# Antibody side chains at a strand and loop site of yeast Hsp42

This site on the sHSP domain of heat shock protein 42 (Hsp42) from Saccharomyces cerevisiae mixes nonpolar and charged chemistry. Aromatic, aliphatic and proline residues lie among aspartate, lysine and arginine, so an antibody Fv has to cover greasy surface while leaving polar groups paired or solvated.

Target sequence: RMDLPFSPEVNVYDTEDTYVVVLALPGANSRAFHIDYHPSSHEMLIKGKIEDRVGIDEKFLKITELKYGAFERTVKFPVLPRIKDEEIKATYNNGLLQIKVPKIVNDTEKPKPKKRIAIE

Starting Fv: VH: QVQLVQSGAEVKKPGASVKVSCKGSGYDFKEYSIHWVRQAPGQRLEWIGEIFPLWGSAYYNQKFKGRVTLTVDISASTAYMELSSLRSEDTAVYYCARLFADENGGIAFDVWGQGTLVTVSS VL: DVVMTQSPLSLPVTPGEPASISCRSSQSLLDSDGNNFLNWYLQKPGQSPQLLIYGASNRESGVPDRFSGSGSGTDFTLKISRVEAEDVGVYYCMQVGQYPITFGQGTKVEIK

Here is the predicted structure of the unmutated complex.
Amino acid sequence: RMDLPFSPEVNVYDTEDTYVVVLALPGANSRAFHIDYHPSSHEMLIKGKIEDRVGIDEKFLKITELKYGAFERTVKFPVLPRIKDEEIKATYNNGLLQIKVPKIVNDTEKPKPKKRIAIE
Amino acid sequence: QVQLVQSGAEVKKPGASVKVSCKGSGYDFKEYSIHWVRQAPGQRLEWIGEIFPLWGSAYYNQKFKGRVTLTVDISASTAYMELSSLRSEDTAVYYCARLFADENGGIAFDVWGQGTLVTVSS
Amino acid sequence: DVVMTQSPLSLPVTPGEPASISCRSSQSLLDSDGNNFLNWYLQKPGQSPQLLIYGASNRESGVPDRFSGSGSGTDFTLKISRVEAEDVGVYYCMQVGQYPITFGQGTKVEIK
């Protein structure tokens, strides 16, 4: 149905320095994705549209499991650690939308200096 | 009203473990991180760690890493803190607190549990 | 770790007089958006801490307007314009800008 947006399924990965949000959106127009991060609510809103390009008359449809049309998904994030919302990047390859959300990670370790190995 | 209610006081011997519960009510428990903070007698507050129930993600103060485990039971709206290999210096009141962010970018513990006294003595 | 340093550690006051508590952080708590990740709590005798001020200067709902917070970056101040008997307890500053979250030593406010 094209009247109301559907909510696509999502995987969220919590890595050491990055959250990664992945949505399977086959047949979507990647230029029409709308991805907003709302810092006040710590939510990411992901919108777009999947066109039904098959073009077969609906009267022949017997099983309806694929989702088409406008989609909308909200993903809630923890408040901490804070994120670098101006550095959020998205890619769309092979029908997968991948959104990388860098964390603001404490500098809990100083960069380790290169050791000069003494030749004895 | 938003409320955090903790389990009762515990008396433990050195080397034992303790598990303190924190039950949240009056809000959507899974969407707010629960933090754990302790206060030894006459000492400052000390942060132990946090857990985000929706993801099950925990983050620990390195001072306690290896001895503390944070878990949640979302269906019971309850967070747990387990501290192992107890020592006399672990005697403290242990608090849970909810982390909240406001629309202006403020980040704070807005609701605290009543505290759980853990006494470690031989 | 970000070290939070309060002064004074003990503050005897006469009711009706002002009080001022300083908190300094070893690293800046100010982000690029202008937010200061510094909070103030009051722990009254026998009670859990309660939030007074968040974001350096914002009063929590229900906190009397005699409490005010100021400062930015590394230097912060809590002021009580006229101390009342109910204000006794230990005041803590807390930073949430970096892990681990850290607290000041506390300032014990007493009626003298």

Numbering runs sequentially along each chain and follows no antibody scheme. Antibody residues are marked heavy or light, and all others belong to the target. Every structure and outcome here is a computational estimate, and none has been measured. Each mutant is made from and compared with the current lead, initially the starting Fv.

## Heavy glutamate 50 to tryptophan

Heavy Glu50, in CDR-H2, only grazes target Leu80. The mutant underperforms the starting Fv in silico and is dropped. The tryptophan lies against Pro78 and Leu80, but heavy Ser57 loses its hydrogen bond to Asp14. Fitting so large a ring may disturb its neighbours.

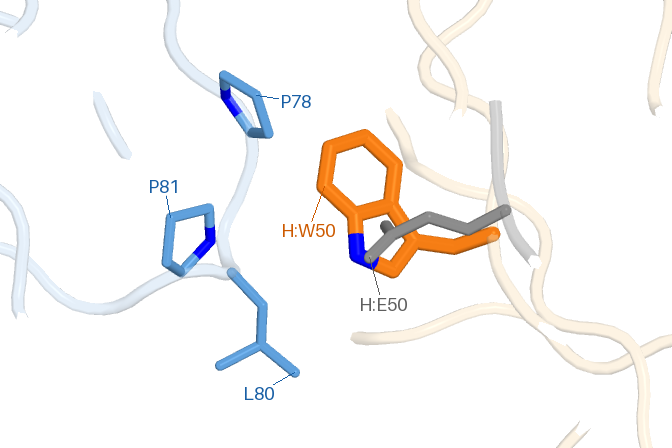
Heavy glutamate 50 to tryptophan, with the old side chain gray, the new one orange, and target Pro78, Leu80 and Pro81 blue. The close-ups each come from a single predicted structure, whose polar contacts are dashed; the text follows the consensus of the predictions, so the two can differ.

## Heavy glutamate 31 to aspartate and serine 33 to glutamine

In CDR-H1, heavy Glu31 brushes Lys76 and heavy Ser33 brushes Pro78. This mutant outperforms the starting Fv in silico and becomes the current lead. The aspartate rests against Lys76, while the glutamine meets Pro78 and hydrogen-bonds to the Leu80 backbone, although the bond from heavy Ser57 to Asp14 is lost. Glutamine's longer reach plausibly helps, but neither swap is tested alone.

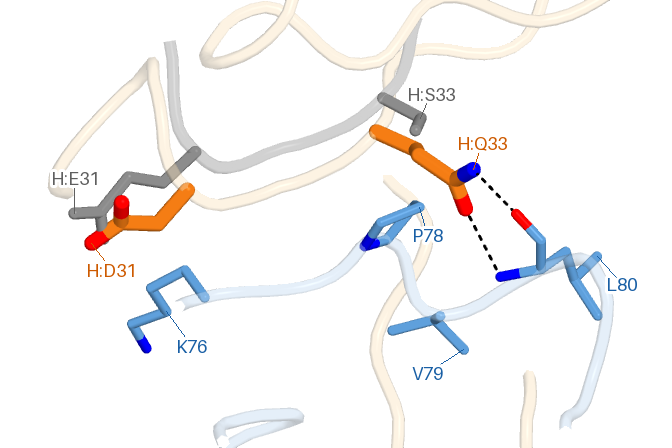
Heavy serine 33 to glutamine and glutamate 31 to aspartate, beside target Lys76, Pro78, Val79 and Leu80.

## Heavy histidine 35 to serine and tryptophan 55 to histidine, light serine 28 to isoleucine

Heavy Trp55, in CDR-H2, covers Val12, Asp14, Tyr19, Phe77 and Pro78. Heavy His35 just reaches Leu80, and light Ser28 has no lasting contact. In silico, the mutant underperforms by a wide margin and is discarded. Heavy His55 only skims the target, and the other new residues hold no contact. Lost aromatic coverage is a likely cause, though the swaps cannot be separated.

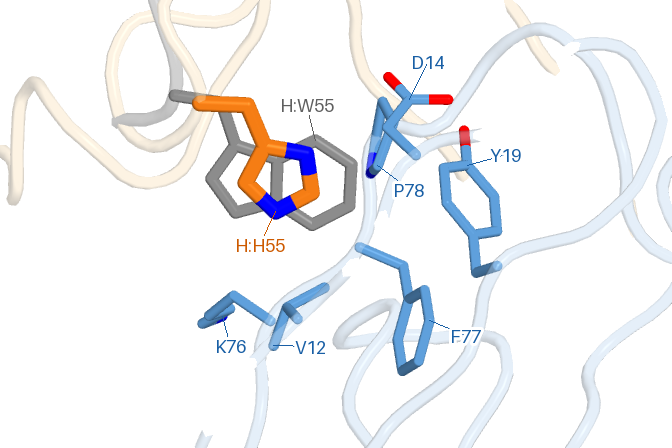
Heavy tryptophan 55 to histidine, with target Val12, Asp14, Tyr19, Phe77 and Pro78.

## Heavy leucine 99 to alanine, light glutamine 98 to leucine

Heavy Leu99, in CDR-H3, sits against Val79 and Leu80, while light Gln98, in CDR-L3, grazes Asn106. The pair underperforms in silico and is not kept. The alanine retains Val79 but misses Leu80, light Leu98 meets Thr108, and light Tyr99 leaves Pro81. Thinner nonpolar cover over the target loop may be responsible.

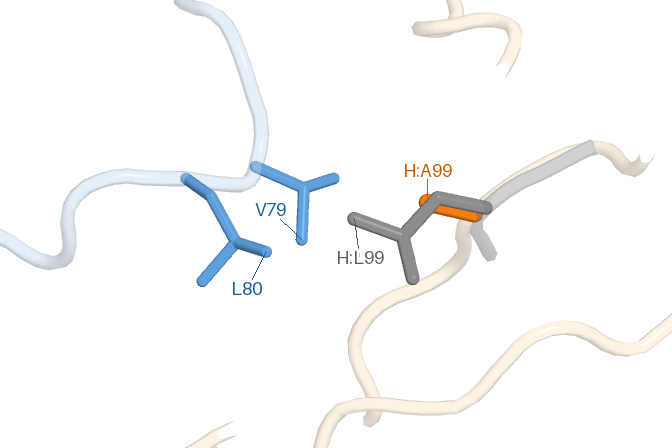
Heavy leucine 99 to alanine, beside target Val79 and Leu80.

## Heavy aspartate 31 to glutamate, glutamate 103 to aspartate and isoleucine 107 to valine

Heavy Asp31 contacts Lys76. In CDR-H3, heavy Glu103 brushes Ser40, and heavy Ile107 spans Val79, Leu80 and Arg82. The mutant underperforms in silico, so the current lead stands. Heavy Glu31 forms a salt bridge with Lys76 and heavy Asp103 hydrogen-bonds to Ser40, but the shorter valine loses Arg82. The polar gains, which compete with water, may not repay the lost packing.

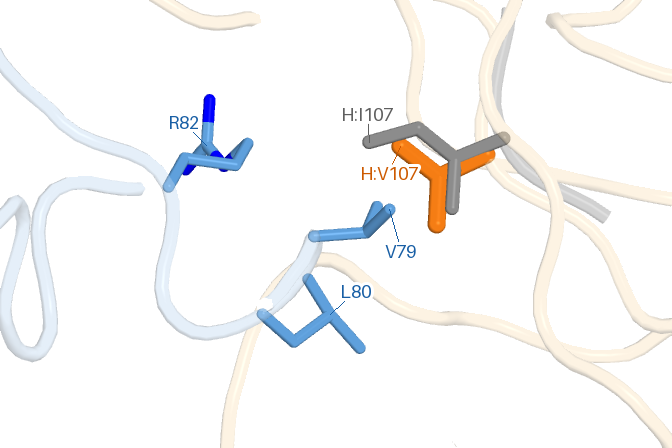
Heavy isoleucine 107 to valine, with target Val79, Leu80 and Arg82.

## Heavy isoleucine 107 to phenylalanine, light glutamine 27 to phenylalanine

Heavy Ile107 lies across Val79, Leu80 and Arg82, and light Gln27, in CDR-L1, just reaches Glu109. This combination underperforms severely in silico and is set aside. Heavy Phe107 keeps the same partners, light Phe27 has no stable one, and new polar contacts appear elsewhere. The contacts do not explain so large a drop.

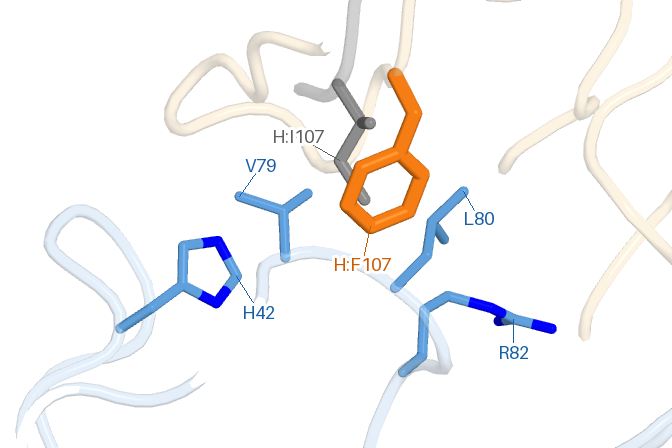
Heavy isoleucine 107 to phenylalanine, among target His42, Val79, Leu80 and Arg82.

## Heavy histidine 35 to phenylalanine

Heavy His35, in CDR-H1, makes marginal contact with Leu80. The swap underperforms in silico and is dropped. Phenylalanine presses on Leu80, but heavy Ile107 loses both Leu80 and Arg82. The ring appears to displace existing packing, a cost that added hydrogen bonds elsewhere seem not to offset.

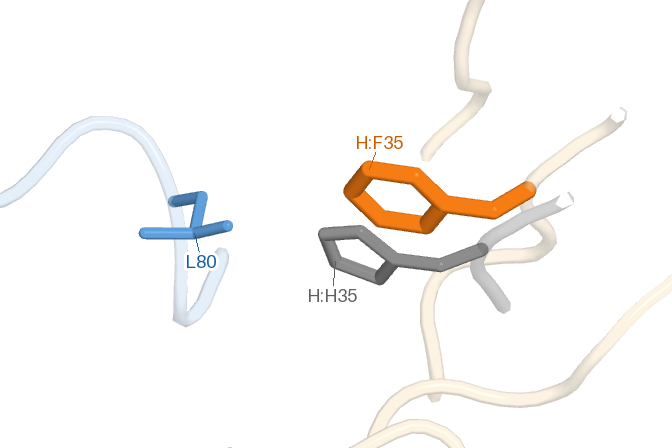
Heavy histidine 35 to phenylalanine, beside target Leu80.

## Heavy tryptophan 55 to tyrosine

Heavy Trp55 covers the strand residues Val12, Asp14, Tyr19 and Phe77, along with Pro78. The tyrosine mutant outperforms in silico and takes over as the current lead. It keeps all these partners except Phe77 and hydrogen-bonds to the Lys76 backbone, while heavy Ser57 regains Asp14. Tyrosine probably offers enough ring to cover a patch that histidine only skims, plus a well-placed polar group.

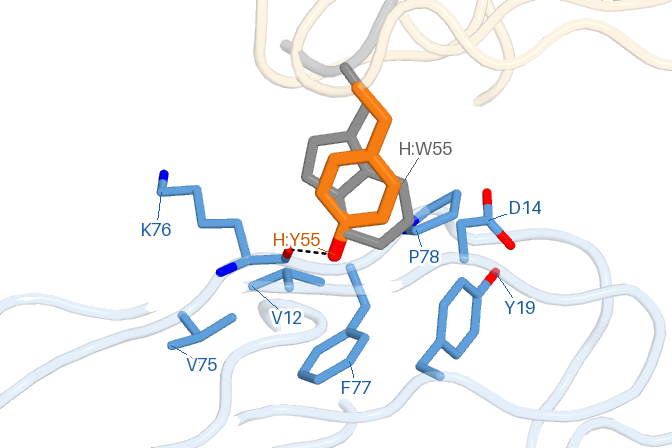
Heavy tryptophan 55 to tyrosine, with target Val12, Asp14, Tyr19, Lys76 and Pro78.

## Heavy aspartate 28 to threonine and tyrosine 55 to tryptophan, light tyrosine 99 to glutamine

Heavy Asp28 has no lasting contact, and heavy Tyr55 covers the strands and bonds to Lys76. Light Tyr99 rests on Pro81, with a backbone hydrogen bond to Asn106. In silico the mutant underperforms, leaving the current lead in place. Tryptophan recovers Phe77, but the bonds to Lys76 and Asp14 disappear. Light Gln99 keeps Asn106 and loses Pro81, and heavy Thr28 stays unengaged. The result fits the earlier preference for tyrosine at heavy 55, though the other swaps may contribute.

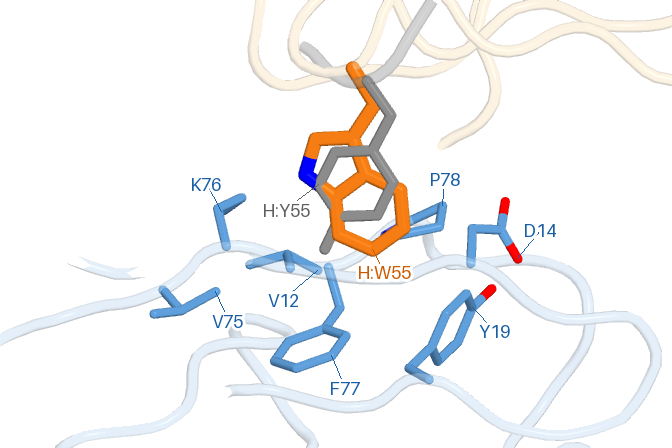
Heavy tyrosine 55 to tryptophan, with target Val12, Asp14, Tyr19, Lys76 and Phe77.

## Heavy aspartate 31 to glutamate and phenylalanine 52 to glycine

In the current lead, heavy Asp31 lies against Lys76 in a salt bridge, and heavy Phe52, in CDR-H2, covers Phe77 and Pro78. The mutant greatly underperforms in silico and is discarded. Glutamate keeps the salt bridge, but glycine holds no contact and the antibody shifts, taking heavy Ile107 and light Asp31 off Arg82. The missing ring probably helps to set the orientation of the whole Fv.

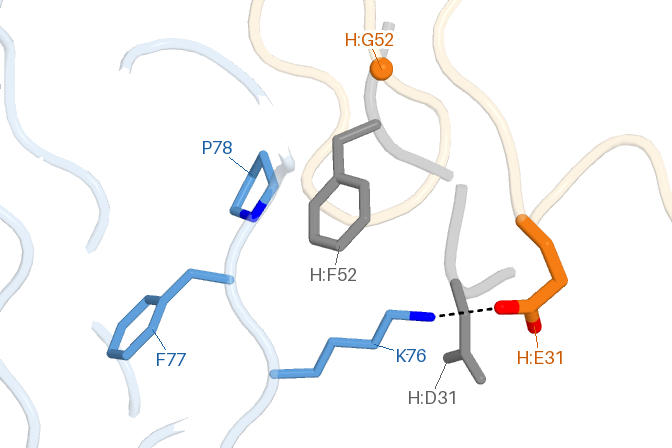
Heavy phenylalanine 52 to glycine and aspartate 31 to glutamate, beside target Lys76, Phe77 and Pro78.

## Heavy alanine 101 to glycine

Heavy Ala101, in CDR-H3, sits against Val79. The mutant roughly matches the current lead in silico and is not adopted. Glycine only grazes Ser40, His42 and Val79, which suggests that the methyl contact contributes little.

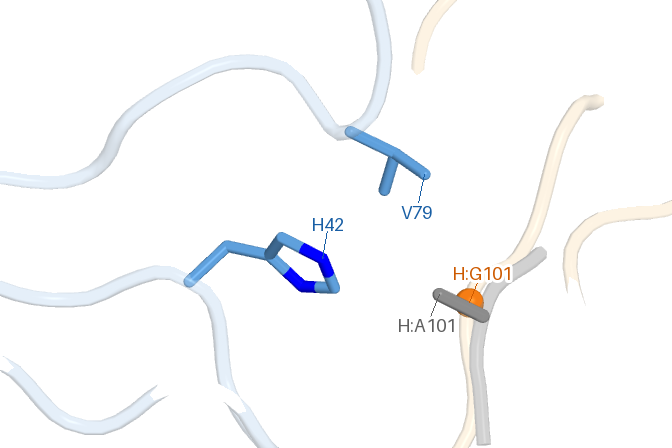
Heavy alanine 101 to glycine, near target His42 and Val79.

## Heavy glutamine 33 to phenylalanine and alanine 101 to methionine, light glycine 97 to glutamine

Heavy Gln33 contacts Pro78 and Leu80 and bonds to the Leu80 backbone. Heavy Ala101 meets Val79, and light Gly97 brushes Arg82. Together the swaps underperform sharply in silico and are dropped. The antibody cannot be placed reliably, so its new contacts are unknown. Phenylalanine cannot supply glutamine's side-chain hydrogen bond, and three larger residues may crowd the loop.

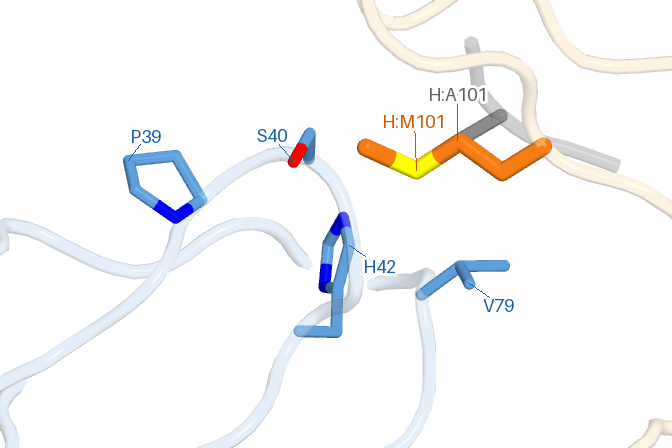
Heavy alanine 101 to methionine, with target Pro39, Ser40, His42 and Val79.

## Heavy alanine 58 to threonine and phenylalanine 100 to valine, light glycine 97 to asparagine

Neither heavy Ala58 nor heavy Phe100 engages the target steadily, and light Gly97, in CDR-L3, only brushes Arg82. This mutant outperforms in silico, and all three swaps pass into the current lead. Light Asn97 hydrogen-bonds to Arg82 through both backbone and side chain, heavy Val100 grazes Val79, and heavy Thr58 remains unengaged. An amide oxygen suits arginine's donor groups and may explain the gain, but that swap is not isolated.

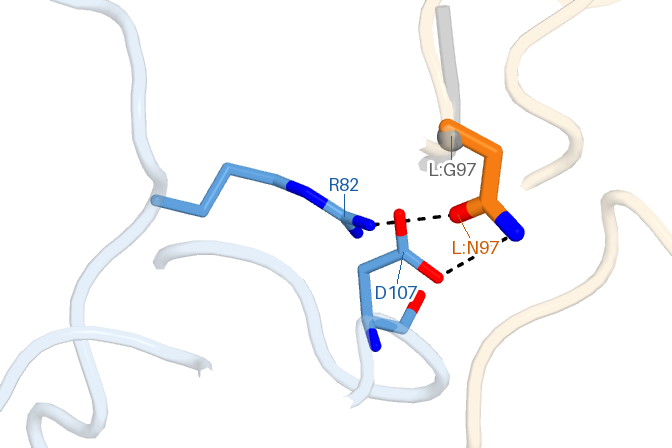
Light glycine 97 to asparagine, beside target Arg82 and Asp107.

## Light asparagine 97 to serine and tyrosine 99 to arginine

Light Asn97 bonds to Arg82, and light Tyr99 rests on Pro81. In silico the mutant is about level with the current lead, which is retained. Serine keeps only the backbone bond to Arg82, while the new arginine holds Pro81 and makes a backbone bond to Asn106. Peripheral gains, including a bond from light Gln27 to Lys112, may balance losses at Arg82 and Leu80.

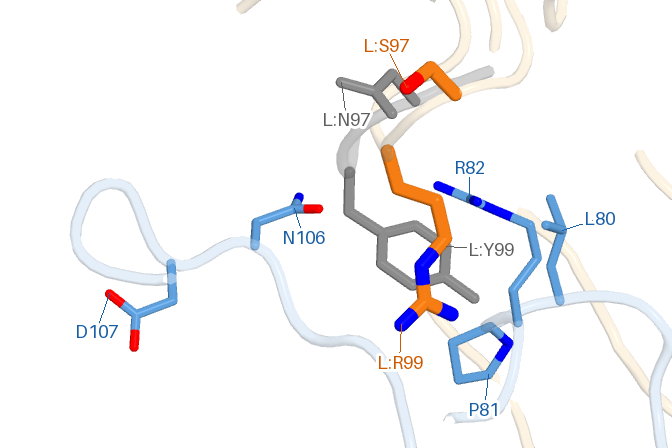
Light tyrosine 99 to arginine and asparagine 97 to serine, with target Pro81, Arg82 and Asn106.

## Heavy leucine 99 to isoleucine

Heavy Leu99 lies against Val79 and Leu80. The swap performs on a par with the current lead in silico and is not carried forward. Isoleucine keeps both partners, so nonpolar bulk seems to matter more here than branching.

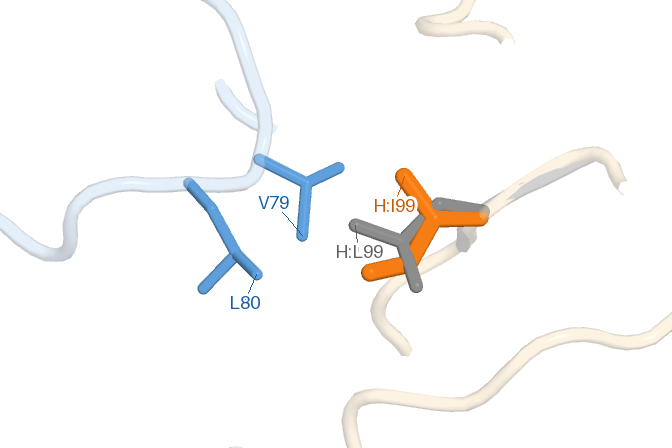
Heavy leucine 99 to isoleucine, beside target Val79 and Leu80.

## The resulting Fv and what the predictions favor

The best design combines heavy Asp31, Gln33, Tyr55, Thr58 and Val100 with light Asn97. It far outperforms the starting Fv in silico, and its interface is predicted with confidence.

Final Fv: VH: QVQLVQSGAEVKKPGASVKVSCKGSGYDFKDYQIHWVRQAPGQRLEWIGEIFPLYGSTYYNQKFKGRVTLTVDISASTAYMELSSLRSEDTAVYYCARLVADENGGIAFDVWGQGTLVTVSS VL: DVVMTQSPLSLPVTPGEPASISCRSSQSLLDSDGNNFLNWYLQKPGQSPQLLIYGASNRESGVPDRFSGSGSGTDFTLKISRVEAEDVGVYYCMQVNQYPITFGQGTKVEIK

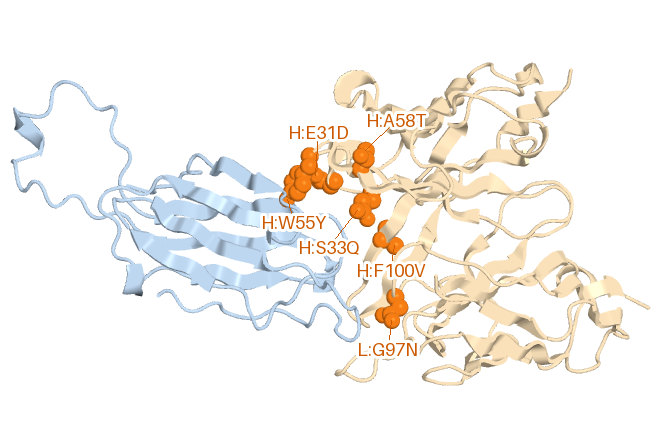
The whole final complex, with the target pale blue, the antibody pale orange and the side chains that differ from the start as orange spheres.

The predictions favor nonpolar cover from target Phe77 to Pro81. Heavy Phe52 supplies a ring over Phe77 and Pro78, while heavy Ile107 and a leucine or isoleucine at heavy 99 cover Val79 and Leu80. Light Val96 meets Leu80, and light Tyr99 meets Pro81.

Around this core, they favor side chains that both pack and hydrogen-bond to the target backbone: tyrosine at heavy 55, bonded to Lys76, and glutamine at heavy 33, bonded to Leu80. Heavy Asp31 adjoins Lys76, heavy Ser57 pairs with Asp14, and light Phe37 and light Asn97 engage Arg82. Of the retained swaps, only the one at heavy 55 is tested alone.

The predictions disfavor large aromatics at heavy 35 and 50. They also disfavor mutants that strip heavy 52 to glycine, shrink heavy 55 to histidine or heavy 99 to alanine, resize heavy 107, or enlarge several loop-facing residues at once, although that evidence comes from combined swaps. Added contacts alone do not ensure better predicted binding, especially when they cost packing on the central loop.